# Nanobody mutations against a Clostridium TIGR04540 family protein

The target is a small TIGR04540 family protein from Clostridium, and the binder is a nanobody (VHH).

Target sequence: MRAKYKNPKDLGISLKDLVDLYQDNLMEFDHLEEKVTKIVEASKEIFYKNGKIATKIADILEPERIEIINGILAEK

Starting nanobody: QVQLQESGGGLVQAGGSLRLSCAASGRNLNFHAMGWFRQAPGKEREFVTAIRLGSGSTNYADSVKGRFTISRDNAKNTAYLQMNSLKPEDTAVYYCAGTWSRRVRSAERYAYWGQGTQVTVSS

Predicted complex (target, then binder):
Amino acid sequence: MRAKYKNPKDLGISLKDLVDLYQDNLMEFDHLEEKVTKIVEASKEIFYKNGKIATKIADILEPERIEIINGILAEK
Amino acid sequence: QVQLQESGGGLVQAGGSLRLSCAASGRNLNFHAMGWFRQAPGKEREFVTAIRLGSGSTNYADSVKGRFTISRDNAKNTAYLQMNSLKPEDTAVYYCAGTWSRRVRSAERYAYWGQGTQVTVSS
């Protein structure tokens, strides 16, 4: 897993895989929260477009994973 | 899609007890926390209690501390609210909700909500 991503597709897939690990009970919430927070912060410029999750990333994540990520990032 | 369903509401005399249940159903949803909120007529929805599903740690509004107990059964995806020493002031619609936010007291952080169950405490 990279600390920073250049490619929206790679970022989206990495976030999807982290959320799926959590939902499959293979990762604890605190660990998911830490990794999502760090990855998004390091790659803000490709994660957000116009104050929203970039469309390509949102399409990869789909609504349910977006809800989880939004819940995590709301503190930030 | 996640669905939350409350049950166990009803009419009870002051000093009585009720046990509410909230069953979560739907594919692949592990909330960070489940919580109970309540809304009396003409009032804003208020936080009652929450439990973090992983750790089991609990959070209570001051108004219910010592009288209400939240618990969970992760195998059944169900949260429970035992309400003892009920007062007329506890009369409200009680809502179950689920969140992935650490801010378990903040209703705006809860992504999924049940339909509510009425609790009425007569004097």

The site spans two stretches of the target. One holds helical Y22, Q23, F29 and E33, with N25 in a loop. The other runs from helical E64, E67 and I68 into the tail around A74 and E75. The nanobody approaches mainly through its CDR1 and CDR3 loops.

Numbering is sequential along each chain rather than by an antibody scheme. Every mutation is in the nanobody, and each round is built on and compared with the current lead. All structures and binding effects here are computed, and only experiments could confirm them.

## Round 1

How does R103→H + R109→M, in CDR3, change the starting design?

Prediction: The variant is predicted to bind far better and becomes the current lead. Position 103 trades a salt bridge with target E75 for packing against K76, while position 109 moves from target A74 to E75 and K76. Shedding positive charge may suit a tail that ends in lysine, though neither mutation is tested alone.

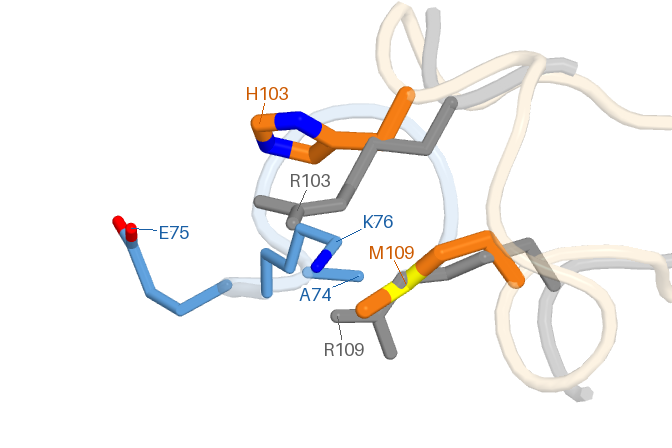
R103→H + R109→M near target A74, E75 and K76, with old side chains gray, new ones orange and target residues blue. These views use one predicted model apiece and draw its polar contacts as dashes; the text goes by what most predictions agree on, which may be fewer bonds.

## Round 2

What follows from N28→T + N30→S in CDR1 + R102→K + H103→S in CDR3?

Prediction: Predicted binding diminishes sharply, and the complex cannot be modelled reliably. In the current lead, N28 hydrogen-bonds to target Q23 and the E64 backbone, N30 holds Y22, R102 pairs with E33 and H103 meets K76. Disturbing them together may remove too much support.

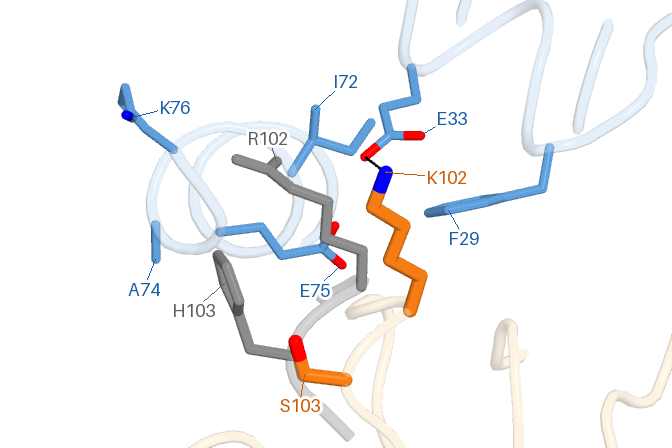
R102→K + H103→S with target F29, E33 and A74 to K76.

## Round 3

How does CDR3 respond to S101→I + Y112→R?

Prediction: This pair is far inferior by the computed score, with no dependable placement. Y112 had lain against target E67 and hydrogen-bonded to it, a role arginine may not fill despite its complementary charge. Isoleucine could also be too bulky where S101 grazes target G71.

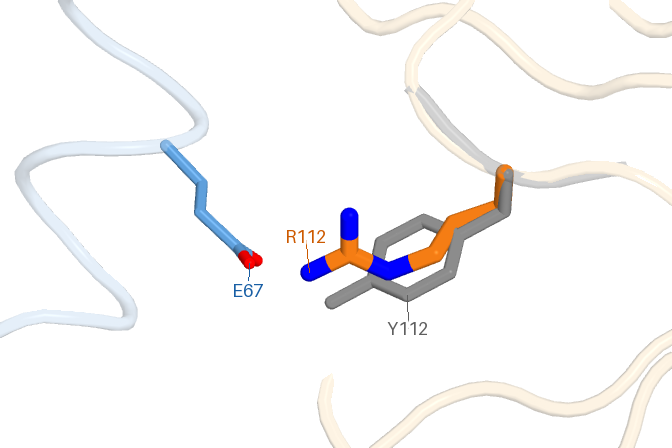
Y112→R near target E67, overlaid on the earlier pose.

## Round 4

What is the effect of S101→D + S106→N + M109→F + Y112→V, all in CDR3?

Prediction: The nanobody is predicted to bind much worse, and its position becomes uncertain. Valine cannot make Y112's hydrogen bond to target E67, and phenylalanine is stiffer than the methionine resting on E75 and K76. The serines had only brushed target G71 and K76. Any of these changes could contribute.

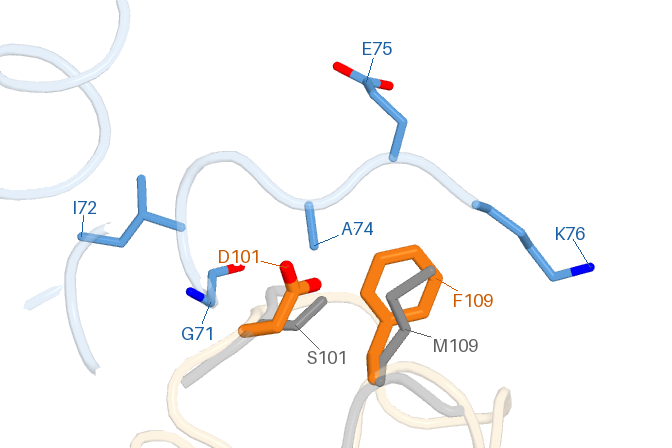
M109→F + S101→D near target G71, I72 and A74 to K76, overlaid on the earlier pose.

## Round 5

Where does W100→F + R102→N, in CDR3, leave the design?

Prediction: It is far inferior by the computed score. Tryptophan covered target E67 and I68, whereas the smaller phenylalanine reaches only I68. The salt bridge from 102 to target E33 becomes a hydrogen bond. N28 also loses its hydrogen bonds and N30 its packing against target Y22, suggesting that CDR3 helps seat CDR1.

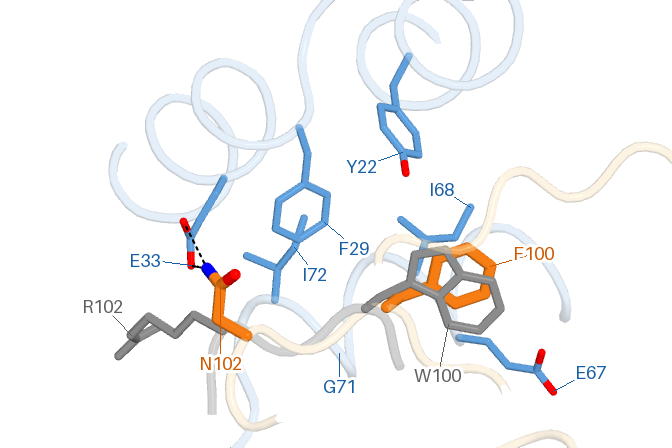
W100→F + R102→N among target Y22, F29, E33, E67 and I68.

## Round 6

What happens with R27→Y + N28→S in CDR1 + S101→R + S106→P in CDR3?

Prediction: These mutations are predicted to diminish binding greatly, and no trustworthy arrangement emerges. Tyrosine cannot form R27's salt bridge with target E64, and serine may fall short of N28's partners, Q23 and E64. Arginine might crowd target G71, while proline restricts the loop's backbone.

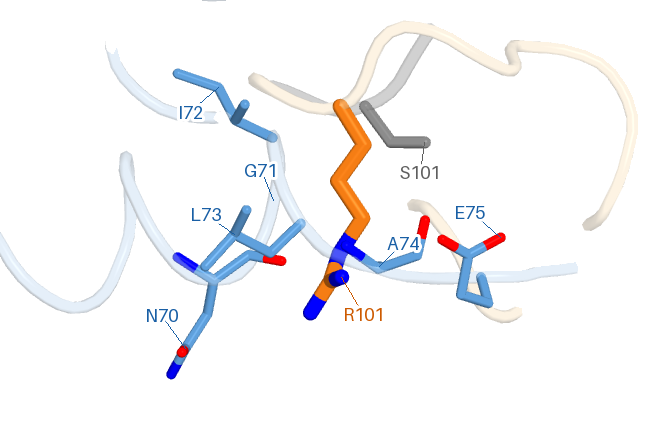
S101→R beside target N70 to E75, overlaid on the earlier pose.

## Round 7

How does H32→N in CDR1 + S106→I in CDR3 fare?

Prediction: It is predicted to bind far worse. The nanobody docks differently: N32 finds no lasting partner where histidine lay against target F29, and position 106 skims target N25 instead of K76. The contact between the histidine and phenylalanine rings may help orient the binder.

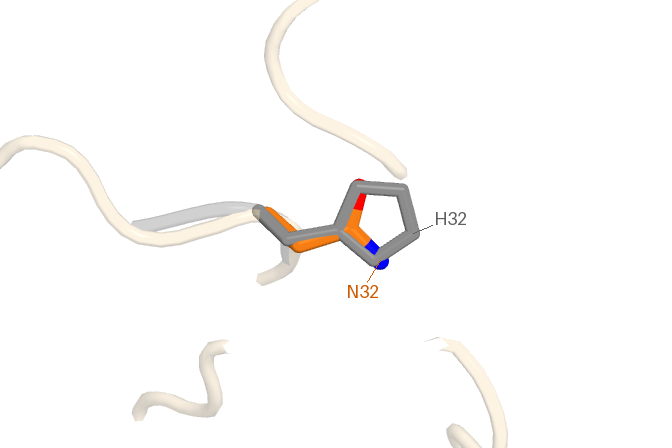
H32→N with the old binder overlaid on the new pose and no target residue near enough to draw.

## Round 8

What does S106→D + M109→H do in CDR3?

Prediction: The pair is inferior by the computed score. Position 106 loses its faint contact with target K76, and H109 sits against A74 rather than E75 and K76. New hydrogen bonds, from N30 to the target's Y22 backbone and from H103 to its A74 backbone, apparently do not compensate.

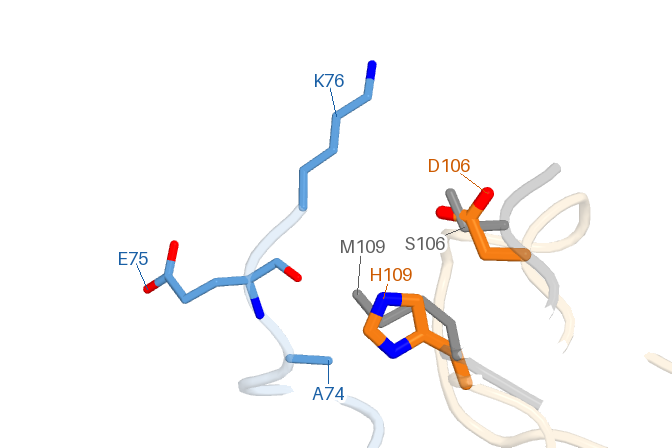
S106→D + M109→H near target A74, E75 and K76.

## Round 9

What comes of N30→S in CDR1 + W100→R in CDR3?

Prediction: Binding is predicted to be much worse, with no reliable docking. N30 had engaged target Y22, and W100 had covered E67 and I68. A flexible, charged arginine is probably a poor substitute for a broad ring over isoleucine, although the shorter serine may also matter.

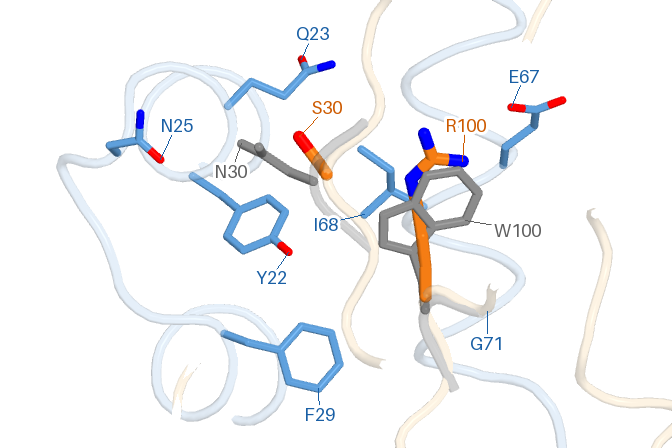
W100→R + N30→S near target Y22, Q23, F29, E67 and I68, overlaid on the earlier pose.

## Round 10

How does F31→Y in CDR1 + W100→S + H103→E + S106→D in CDR3 compare?

Prediction: By the computed score it is greatly inferior, and the binding geometry is unresolved. Serine offers little of tryptophan's surface for target E67 and I68. Replacing H103, which rested on K76, with glutamate could bring repulsion from target E75. Positions 31 and 106 had only marginal contacts, with target Y22 and K76 respectively.

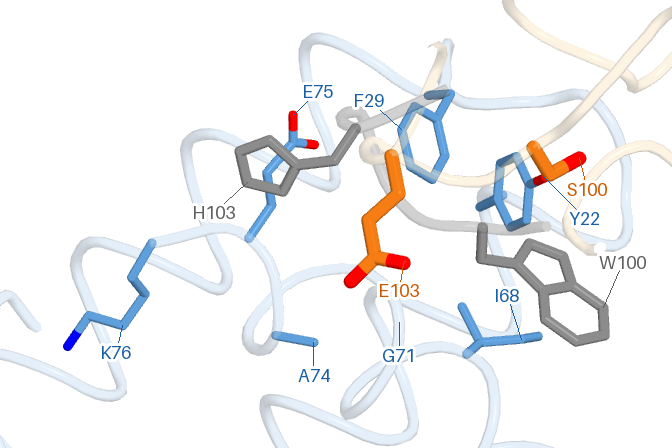
W100→S + H103→E with target Y22, F29, I68 and A74 to K76.

## Round 11

What results from A33→V in CDR1 + H103→F + S106→D + M109→T in CDR3?

Prediction: The set is predicted to boost binding and becomes the current lead. F103 spreads across target A74, E75 and K76, where histidine met only K76. D106 forms a salt bridge with K76, which it did not in round 8. T109 gives up methionine's contacts, and position 33 stays off the target.

Elsewhere, N30 gains hydrogen bonds to target Q23 and N25, and W100 reaches Y22, while N28's hydrogen bonds and R102's salt bridge disappear. Wider coverage of the tail plausibly helps, but no single mutation can be credited.

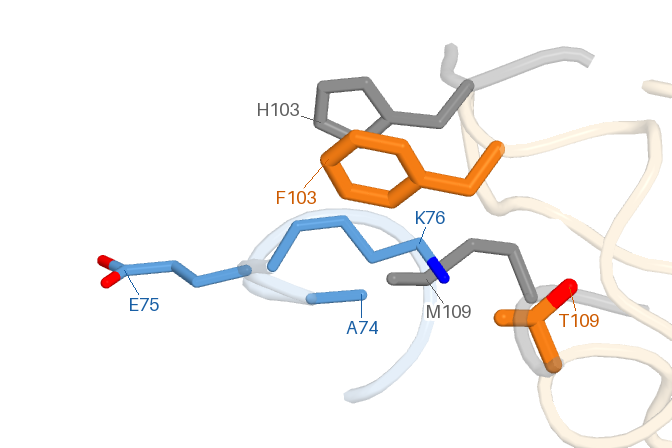
H103→F + M109→T beside target A74, E75 and K76.

## Round 12

What is the effect of F31→Y in CDR1 + S55→D in CDR2?

Prediction: This variant is predicted to bind better and takes over as the current lead. Position 31 still only grazes target Y22, and position 55 has no persistent contact before or after. Y112 gains packing against target E67, but the mutated residues' own contacts do not explain the improvement.

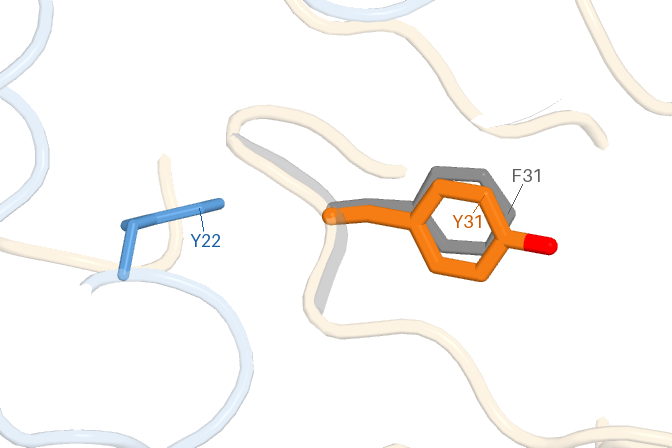
F31→Y near target Y22.

## Round 13

How does the current lead respond to N30→Y in CDR1 + F103→Y in CDR3?

Prediction: Its predicted binding diminishes steeply. N30 had made a hydrogen-bond network with target Y22, Q23 and N25, whereas Y30 holds no stable contact. A compact amide probably fits this polar spot better than a large ring. Y103 keeps target E75 and K76 but loses A74, as does R102.

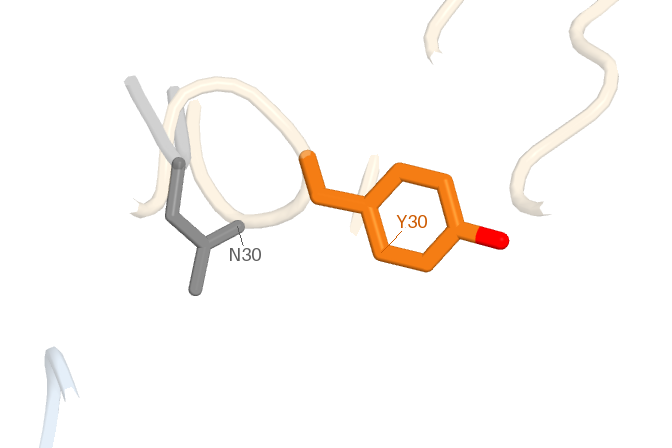
N30→Y with the old binder overlaid on the new pose and no target residue within drawing range.

## Round 14

What happens when CDR3 takes W100→Y + F103→Y?

Prediction: The result is far inferior by the computed score. Y100 retains target F29 and I68 and adds G71, but loses E67 and all contact with Y22. Y103 covers the same tail residues as phenylalanine, so position 100 is the likelier cause. R102 exchanges its hydrogen bond to target A74 for a salt bridge with E33, without rescuing the design.

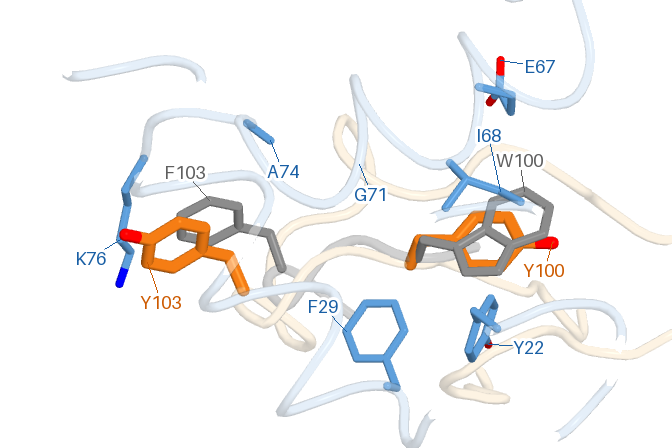
W100→Y + F103→Y among target Y22, F29, E67, I68, A74 and K76.

## Round 15

How does R27→N + H32→S, in CDR1, play out?

Prediction: The nanobody is predicted to bind far worse and cannot be placed with confidence. Neutral asparagine cannot replace R27's salt bridge to target E64, and serine lacks the ring that H32 set against target F29. Either loss could loosen CDR1.

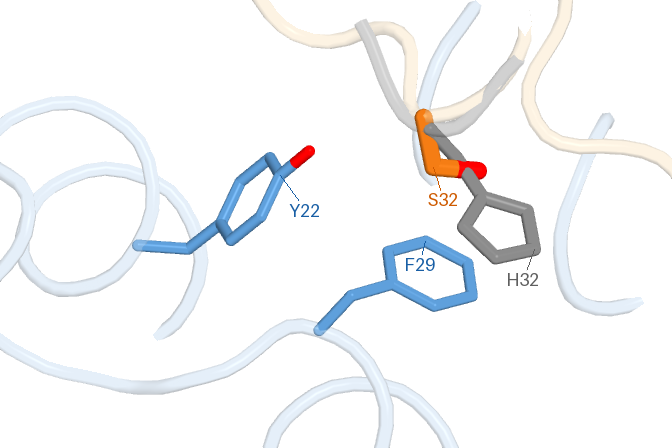
H32→S near target Y22 and F29, overlaid on the earlier pose.

## Round 16

What follows from N30→M + H32→F in CDR1 + S101→T + F103→Y in CDR3?

Prediction: A large drop in binding is predicted. The nanobody reorients, with positions 30 and 32 leaving the target's Y22 and F29 region to make backbone hydrogen bonds with E67. Position 101 moves from target G71 to Y22, and 103 from the tail to D24 and N25. Losing N30's polar side chain may help unseat the original arrangement.

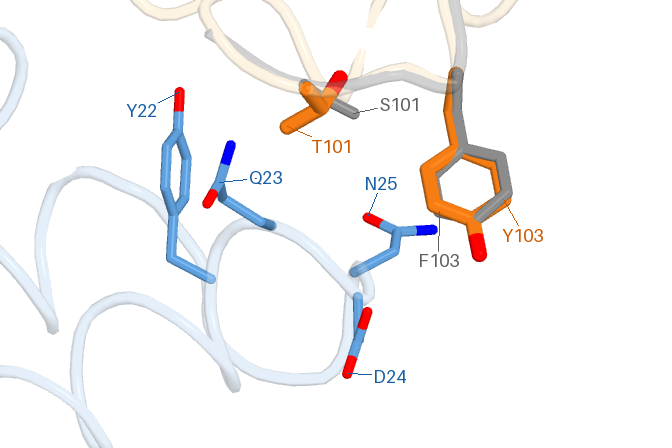
F103→Y + S101→T near target Y22 to N25, with the old binder overlaid on the new pose.

## Round 17

What does L29→N in CDR1 + W100→F in CDR3 do?

Prediction: It is predicted to diminish binding severely. Where leucine only brushed target Q23 and E64, N29 engages Y22, Q23 and N25, seemingly displacing N30, which loses Y22. F100 keeps much of tryptophan's packing but misses target E67 and cannot hydrogen-bond to Y22. A new salt bridge from R52 to target E33 does not make up the difference.

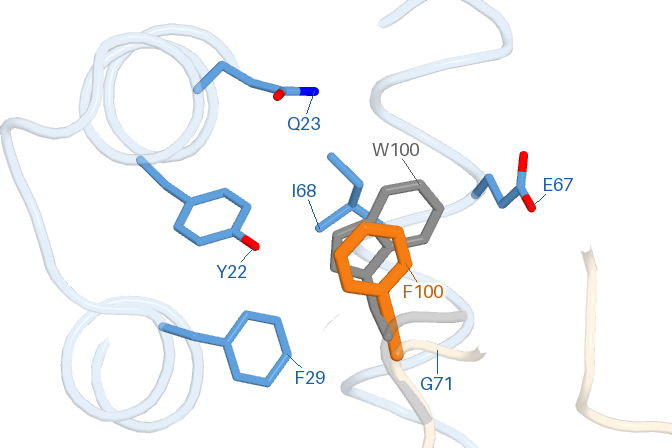
W100→F among target Y22, F29, E67, I68 and G71.

## Round 18

How does Y31→I in CDR1 + W100→F in CDR3 fare?

Prediction: The computed score rates it far inferior, and no credible complex forms in the model. Phenylalanine lacks the ring NH and the breadth with which W100 engaged target Y22, F29, E67 and I68. Y31 had little contact with target Y22, but replacing it might alter CDR1's shape.

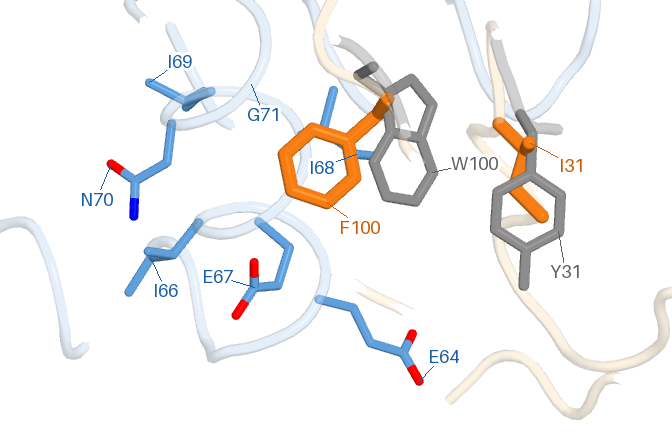
W100→F + Y31→I near target E64 and I66 to G71, overlaid on the earlier pose.

## The resulting design

The best design is the round 12 variant, which also carries forward the changes from rounds 1 and 11. Relative to the start, it has F31→Y + A33→V + S55→D + R103→F + S106→D + R109→T. It is predicted to bind far better than the starting nanobody, with a confidently modelled interface.

Final sequence: QVQLQESGGGLVQAGGSLRLSCAASGRNLNYHVMGWFRQAPGKEREFVTAIRLGDGSTNYADSVKGRFTISRDNAKNTAYLQMNSLKPEDTAVYYCAGTWSRFVRDAETYAYWGQGTQVTVSS

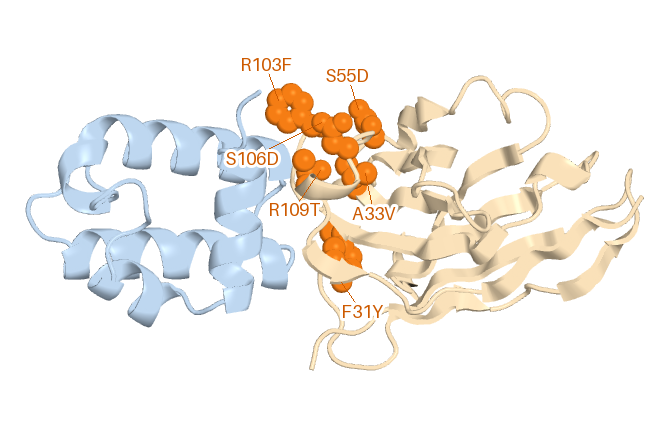
The final complex, with the target pale blue, the binder pale orange and side chains that differ from the start as orange spheres.

## What this target wants

The predictions favor tryptophan at binder position 100, spanning target Y22, F29, E67 and I68 and hydrogen-bonding to Y22. In CDR1, they favor a compact amide at 30 for target Y22, Q23 and N25, histidine at 32 against F29, and arginine at 27 for E64. Every variant replacing one of these fared much worse, though always alongside other mutations.

At the target's tail, the predictions favor phenylalanine at 103 over A74 to K76, with R102 bonding to the A74 backbone. Small S101 fits against target G71, while A111 and Y112 rest on E67. The D106 salt bridge of round 11 is not among the final contacts, so it is a less certain feature.

The predictions argue against smaller or charged residues at 100, bulk at 30 or 101, and loss of the ring at 112. They also caution against giving up packing for charge pairs: both starting salt bridges, to target E33 and E75, are absent from the best design.